# Minibinder interface with a Bacillota HTH deoR-type domain-containing protein

Target sequence: MRTKRIDSIEQYILEQKSVSLDTLCEQFAVSKNTIRRDIDTLVKKGTIKKVYGGVTVAEAPPISDVIPFEERHTKYAAEKDAICKIAAGFVKDGDIIYIDTGTTCINMIDYISHKECTIITNSVQVCLKAIPYPNLTLISLPGTLKRETLSFVGNEVIDYLKTYNITKAFMACTGLTIANGLTNATREEYTVKKAVIENSHTHFLLADHTKFGHFSLMTYCPMSQVDHIVTDEMPPQEYCDYCRDNHIEIHY

Starting binder sequence: SSYREIREFLRWLLRRQIGDDAERDPRYQVIIRIFDNLNPEDQQLFLQLAAEYYREYFGGDPLDDYQ

Backbone model:
């Protein structure tokens, strides 16, 4: 009985990756004292480890402080900050804006903190960064957390987006070309970004110079649907010509 | 190390950012709703992110001030 229970608990944890003690108690109909003993056995076995309020699969030691290290060593941080400062200048009181996930758009928060606007986002980082600023009204889009992007994804995000009137969307990309438009690497991100474009009035691309001339797996927005490009330096001439001919404003 | 302890630390962090009426503030409600709908592993990640983003407001690790 105990051996079969412990093996079942182990398999459940391996399948879920992380689980609370309360969930284990409910799933296996045992007391907290019983679950703690079973957990201690599995920790000694080396297949799981204890964390705040629960357990997780034991893995090779994670790269510690990855989030602080990545934030401190973000590539092109000065360029991205300059882009965000320019983009923030287009935000007006009363605007309903979308701010995209990732490192390119996040610093917009610093430059709009005194404006009376509404921010719609699926980004955990945007949500947390906006908290100190009472002038910003925050709406988080619900969904399943994608850890790689620290963003909520899934069909629920799309359903909620359709209920809002977004005036300005501030978008990032993995890369852009004239032929491929604005691109991203994963379907989960593509689905959300495409829905944002379809449910917003004015579309801003924030992209540093390294994003031009590259494309990724999926296109979420054709170039013809971009209204503004905010970048750190003058783009290659073919982009300037295309934007002039298609009424796309470039800012740097 | 329990869900309740982690949740109480997050509430304390948010009160420091928002003020005394924090629990009525829409910003507080958004963050708590996000946290409550995450699985336990993601809840710990979320708390770690919050503590890192607010670190500058405490001159160090917010956990040291929480005691």
């Amino acid at each position: 009985m105990r051996t079969k229970r412990i093996d079942s608990i182990e398999q459940y944890i391996l399948e879920q990756k992380s689980v609370s003690l309360d969930t284990l108690c409910e799933q296996f109909a045992v007391s907290k004292n019983t679950i703690r003993r079973d957990i201690d056995t599995l920790v000694k076995k080396g297949t799981i480890k204890k964390v705040y309020g629960g357990v997780t699969v034991a893995e090779a030691p994670p790269i510690s402080d990855v989030i602080p290290f990545e934030e401190r060593h973000t590539k092109y941080a000065a360029e991205k900050d300059a882009i965000c400062k320019i983009a923030a200048g287009f935000v007006k009181d009363g605007d309903i804006i979308y701010i995209d996930t990732g490192t390119t758009c996040i610093n917009m928060i610093d430059y709009i903190s005194h404006k009376e606007c509404t921010i719609i986002t699926n980004s955990v980082q945007v949500c947390l960064k906006a908290i100190p600023y009472p002038n910003l009204t925050l709406i988080s889009l619900p969904g399943t957390l994608k850890r790689e992007t620290l963003s909520f994804v899934g069909n629920e995000v799309i359903d909620y987006l359709k209920t809002y009137n977004i005036t300005k969307a501030f978008m990032a990309c993995t890369g852009l070309t004239i032929a491929n438009g604005l691109t991203n690497a994963t379907r989960e991100e593509y689905t959300v970004k495409k829905a944002v474009i379809e449910n917003s009035h004015t579309h801003f691309l924030l992209a540093d110079h390294t994003k031009f001339g590259h494309f990724s797996l999926m296109t979420y927005c054709p170039m013809s649907q971009v209204d503004h490009i905010v970048t750190d330096e003058m783009p290659p001439q073919e982009y300037c010509d295309y934007c002039r001919d298609n009424h796309i404003e470039i800012h740097y | 190390s329990s869900y309740r302890e982690i949740r109480e630390f997050l509430r304390w962090l948010l009160r420091r950012q928002i003020g005394d009426d924090a629990e009525r503030d829409p910003r507080y409600q958004v963050i708590i709703r996000i946290f409550d709908n995450l699985n336990p592993e993601d809840q710990q990640l979320f708390l770690q992110l919050a503590a890192e983003y607010y670190r500058e407001y405490f001159g160090g690790d917010p956990l040291d001030d929480y005691q």

All structures and effects on binding described here were computed, and none has been tested by experiment.

## Helices 2 and 3 of the binder

The first trial made I34M+Q44E in the starting design, which served as the initial reference. I34, on binder helix 2, had rested against target C127, S140 and F152, and Q44, on helix 3, against target V51. The variant was likely a much poorer binder than the reference. The binder moved, M34 met target V124, C127 and F152, and E44 found no lasting partner. Neither mutation could be blamed separately.

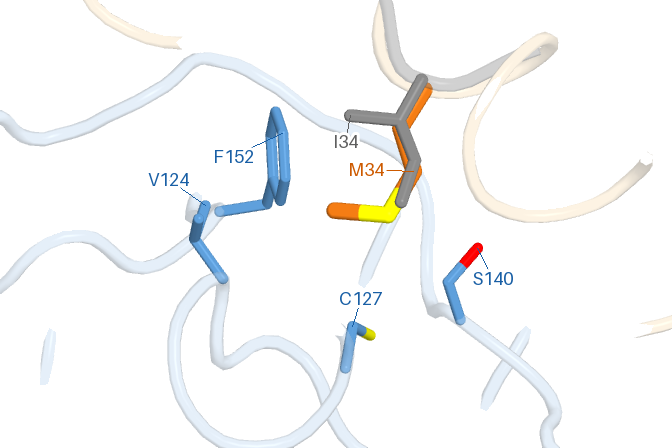
I34M beside target V124, C127, S140 and F152, with the old side chain in gray, the new one in orange and target residues in blue. Each close-up shows one of several predicted models, with close polar atoms joined by dashes; some don't hold up in repeat predictions, and the text doesn't count them.

I34Y changed the same isoleucine, again starting from its contacts with target C127, S140 and F152. It was predicted to underperform the reference by a wide margin. No reliable binding arrangement emerged, perhaps because a large, rigid ring with a polar tip did not fit the site.

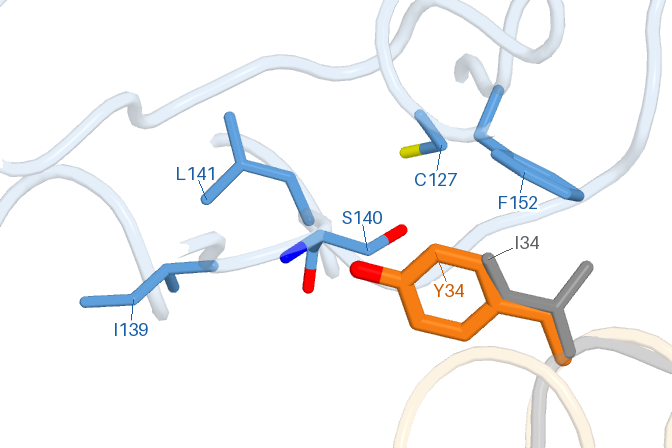
I34Y, overlaid on the earlier pose, with target C127, S140 and F152.

In R4E+F46L, binder R4 on helix 1 had no persistent target contact, while F46 on helix 3 had lain against target V124 and L128. With both mutations in place, the binder appeared in the models to outbind the reference, and it became the new reference. E4 also stayed clear of the target, and L46 kept only L128.

The binder settled into a different position. Its R27 gained a hydrogen bond to the backbone of target Y133, its L45 reached target L150, and its E56 formed a salt bridge with target K129. Meanwhile, binder I34 lost target C127 and S140, and binder Y54 lost its hydrogen bond to the target L128 backbone. The smaller leucine may have allowed this reseating, but its effect was not separated from the charge reversal at position 4.

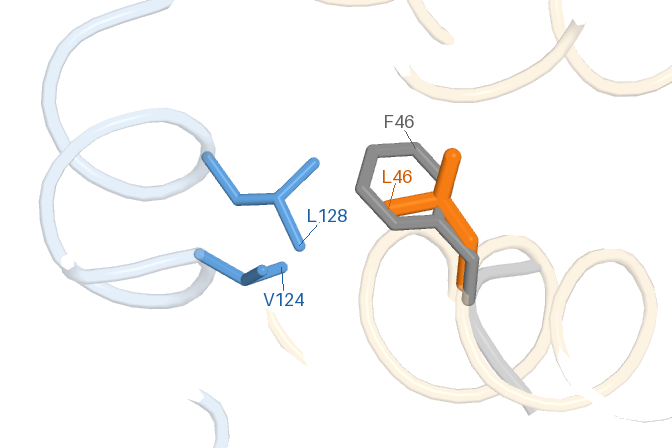
F46L with target V124 and L128, the old binder overlaid on the new pose.

I31L altered a binder helix 2 residue that touched target C127, L128 and I131. The complex was expected to form far less readily than with the reference. The variant could not be placed on the target with confidence. Leucine is as large and as hydrophobic as isoleucine, so the position of the side-chain branch probably mattered.

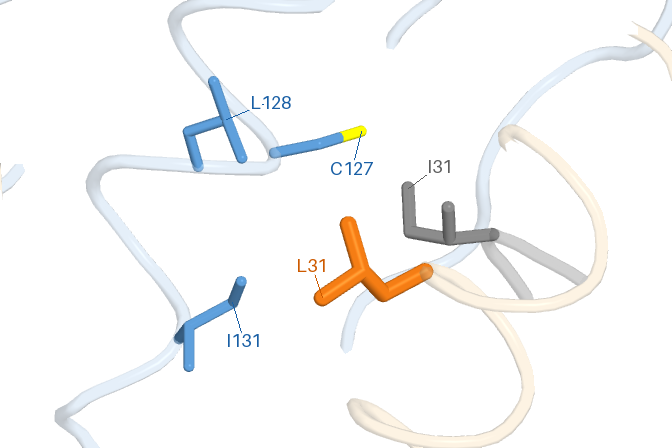
I31L with target C127, L128 and I131.

I18T+Y53F changed binder I18, which met target I131 from helix 1, and binder Y53, which hydrogen-bonded to target Q125 from helix 3 and lay against Q125, L128 and K129. Predicted binding was much weaker than in the reference, and no dependable pose was found. Threonine offers less hydrophobic surface, and phenylalanine lacks the hydroxyl for the hydrogen bond. Either loss, or both, could have been responsible.

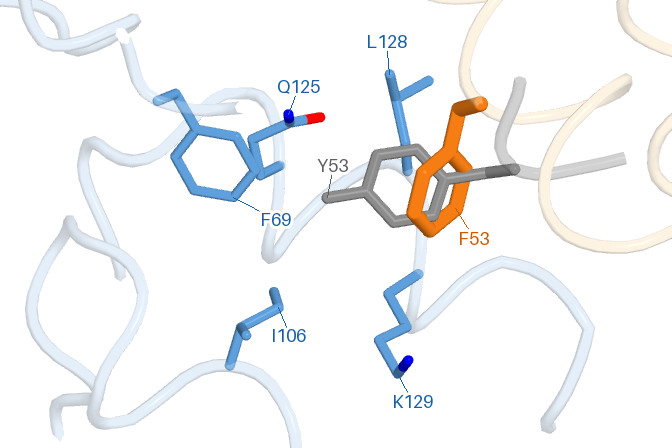
Y53F among target F69, I106, Q125, L128 and K129.

I34M was then made alone, in a reference where binder I34 touched only target F152. This was likely a far better binder, and it became the reference. M34 kept F152 and added target V124 and C127, suggesting that its longer, flexible chain bridged a hydrophobic patch that isoleucine could not span. The first trial had included Q44E and lacked R4E+F46L, so either difference might explain the opposite result there.

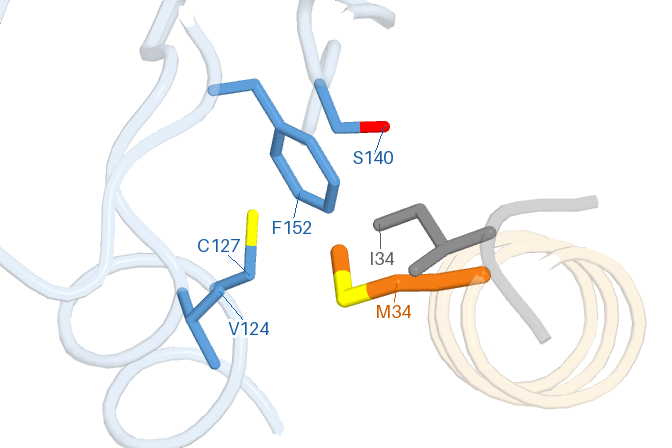
I34M with target V124, C127, S140 and F152.

E41A replaced a glutamate near the start of binder helix 3 that formed a salt bridge with target R147. In the models it roughly matched the reference and was not kept. The pose changed, and A41 only grazed R147. The salt bridge seemed dispensable, possibly because neighboring binder D42 could also pair with that arginine.

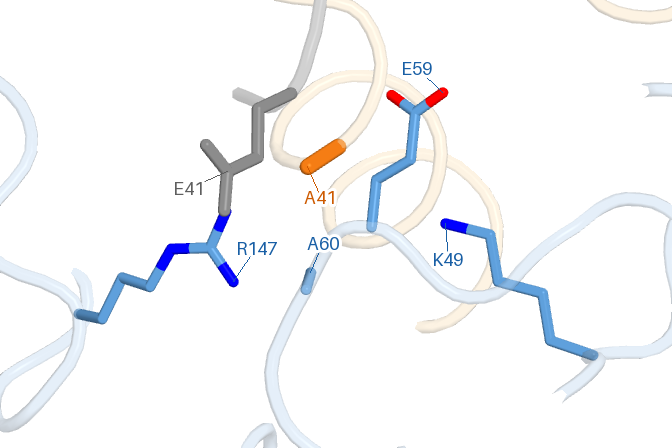
E41A with target K49, E59, A60 and R147.

## Around target I131

I31M returned to the binder isoleucine seated against target C127, L128 and I131. With it in place, the binder was predicted to fall far short of the reference. M31 retained L128 and I131 but lost C127, and the binder moved. Binder E52 picked up target I63, but binder L14, M34 and L38 lost target I131, V124 and L145, respectively. Together with I31L, this suggested that isoleucine's compact, β-branched shape helped hold the surrounding contacts in register.

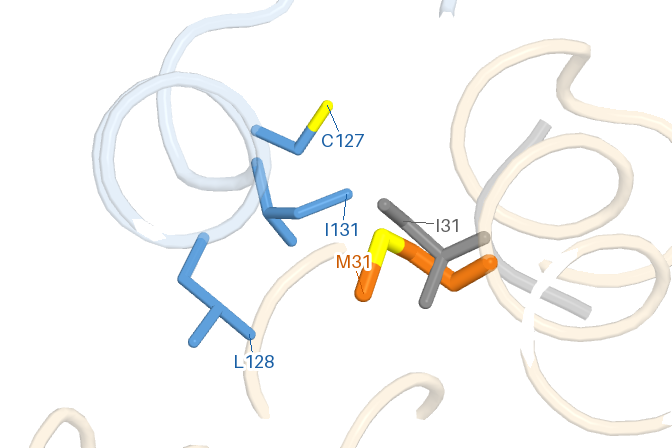
I31M with target C127, L128 and I131.

In Q17M+V30I, binder Q17 on helix 1 had rested on target I131 and P132, while V30 on helix 2 had only brushed target L138 and S140. The complex was expected to form about as readily as before, so the reference stayed. M17 kept the same partners, and I30 made firmer contact with L138. The added hydrophobic surface apparently brought no net benefit.

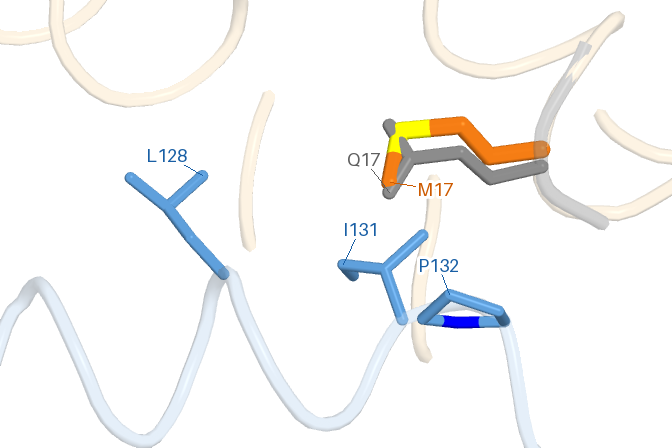
Q17M with target L128, I131 and P132.

## Helix 3 and the binder's loops

N39W+L45E changed binder N39, a loop residue at the fringe of target R147, and binder L45, which lay against target R147 and L150 from helix 3. The computed association was far weaker than in the reference. The models gave no trustworthy arrangement. A charge beside L150 or a bulky ring in the loop could each have disrupted packing, and the trial did not distinguish them.

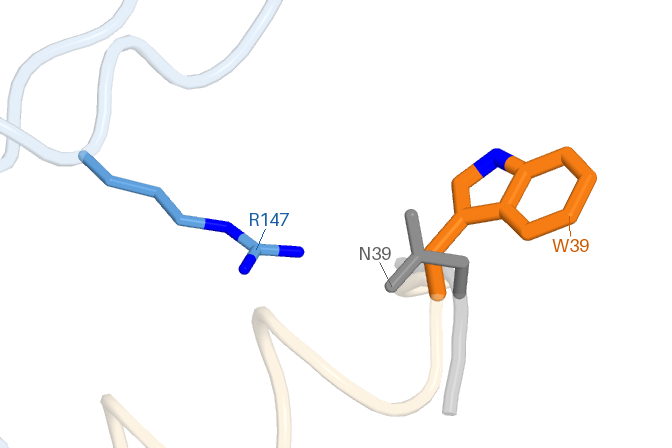
N39W, overlaid on the earlier pose, beside target R147.

L46Q+L63T replaced two binder leucines: L46 sat against target L128, and L63, on helix 4, made only glancing contact with target Y52. The variant was likely a much poorer binder than the reference and had no well-defined pose. A polar amide against L128 was a plausible cause, although L63T may have contributed.

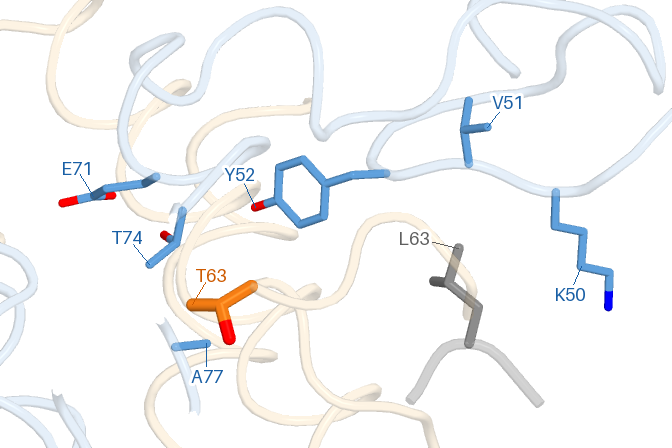
L63T, overlaid on the earlier pose, near target K50, V51 and Y52.

E56K reversed the charge of a binder helix 3 residue that paired with target K129 but also sat near the negatively charged target D110. It was predicted to underperform the reference heavily. K56 held no stable contact, the binder shifted, and its Q17 lost target P132. The attraction to K129 probably mattered more than any repulsion from D110.

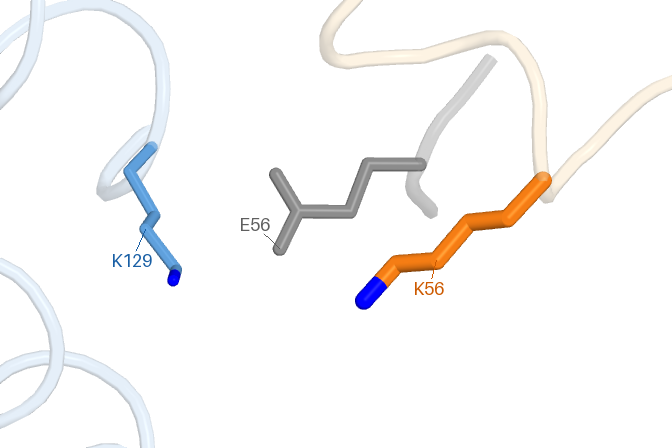
E56K beside target K129.

E56R put arginine in place of that same glutamate near target K129 and D110. The binder appeared in the models to underperform the reference, though less severely than with lysine. R56 likewise found no steady partner. Both results were consistent with a cost for replacing the salt bridge with a positive charge near K129.

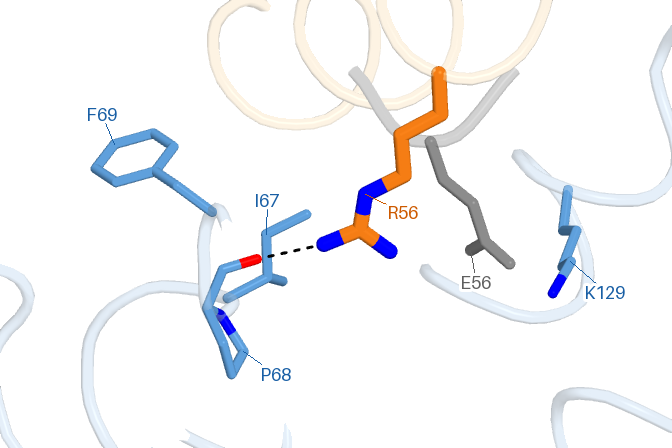
E56R with target I67, P68, F69 and K129.

D20P altered the loop between binder helices 1 and 2, where D20 had no sustained contact with the target. The complex was expected to form more readily, and the variant became the reference. P20 made no lasting contact either, but binder R55 now rested against target F69. Proline may have stiffened the loop in a useful conformation, though the local contacts did not explain the gain.

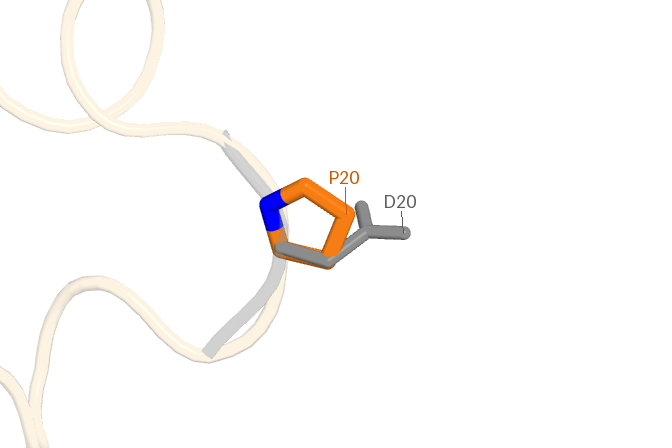
D20P, with the old binder overlaid on the new pose and no target residue near enough to draw.

L46R changed the binder leucine that lay against target L128. Predicted binding was far weaker than in the reference, and no credible pose was obtained. A long, charged side chain probably suited this hydrophobic patch poorly, in keeping with the earlier variant containing L46Q.

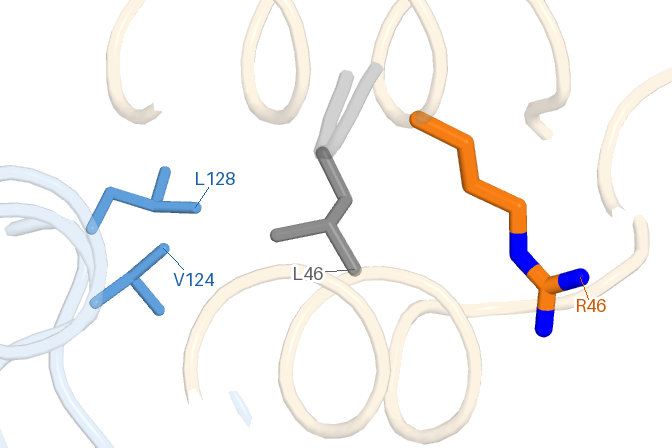
L46R, overlaid on the earlier pose, with target V124 and L128.

E41A was tried in the reference carrying P20, where binder E41 both lay against target R147 and formed a salt bridge with it. The variant was likely on par with the reference and was not adopted. A41 hydrogen-bonded to R147 through its backbone, and binder L38 gained contact with target F152. These contacts may have offset the lost charge pair.

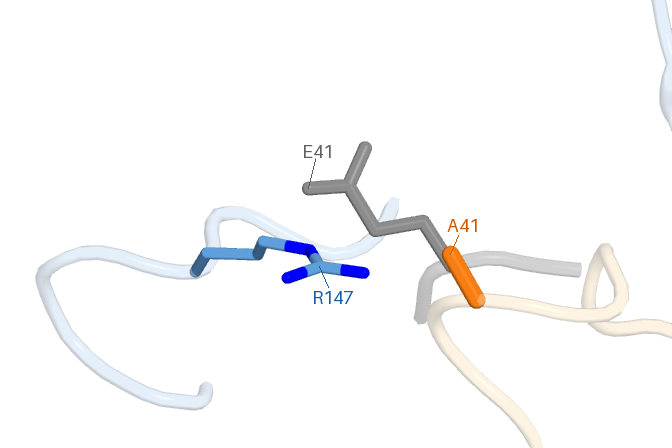
E41A beside target R147.

## The interface as a whole

The best design carried R4E, D20P, I34M and F46L. It was predicted to bind far better than the starting design, with a confidently modeled interface.

Final binder sequence: SSYEEIREFLRWLLRRQIGPDAERDPRYQVIIRMFDNLNPEDQQLLLQLAAEYYREYFGGDPLDDYQ

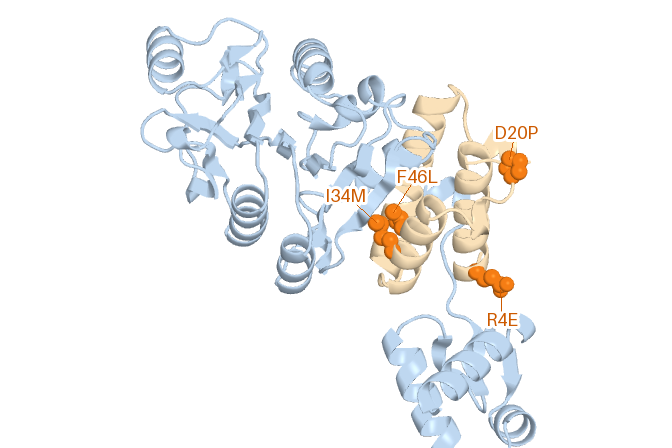
The final complex, with the target in pale blue, the binder in pale orange and the side chains that differ from the start as orange spheres.

The predictions favored closely fitted hydrophobic side chains over target V124, C127, L128, I131 and F152. At binder position 31 that meant isoleucine rather than leucine or methionine. At 34 it meant methionine, at least alongside E4 and L46, while tyrosine fared badly in the starting design. At 46, the models favored leucine over a positive charge against target L128.

Around this core, they favored an acidic binder residue at 56 for target K129, with lysine and arginine to be avoided, and proline in the binder loop at 20. Binder I18 against target I131, L45 against L150 and Y53 bonded to Q125 also looked worth keeping, although each was changed only as part of a pair. The salt bridge from binder E41 appeared optional, and extra hydrophobic surface at binder positions 17 and 30 together offered no predicted advantage.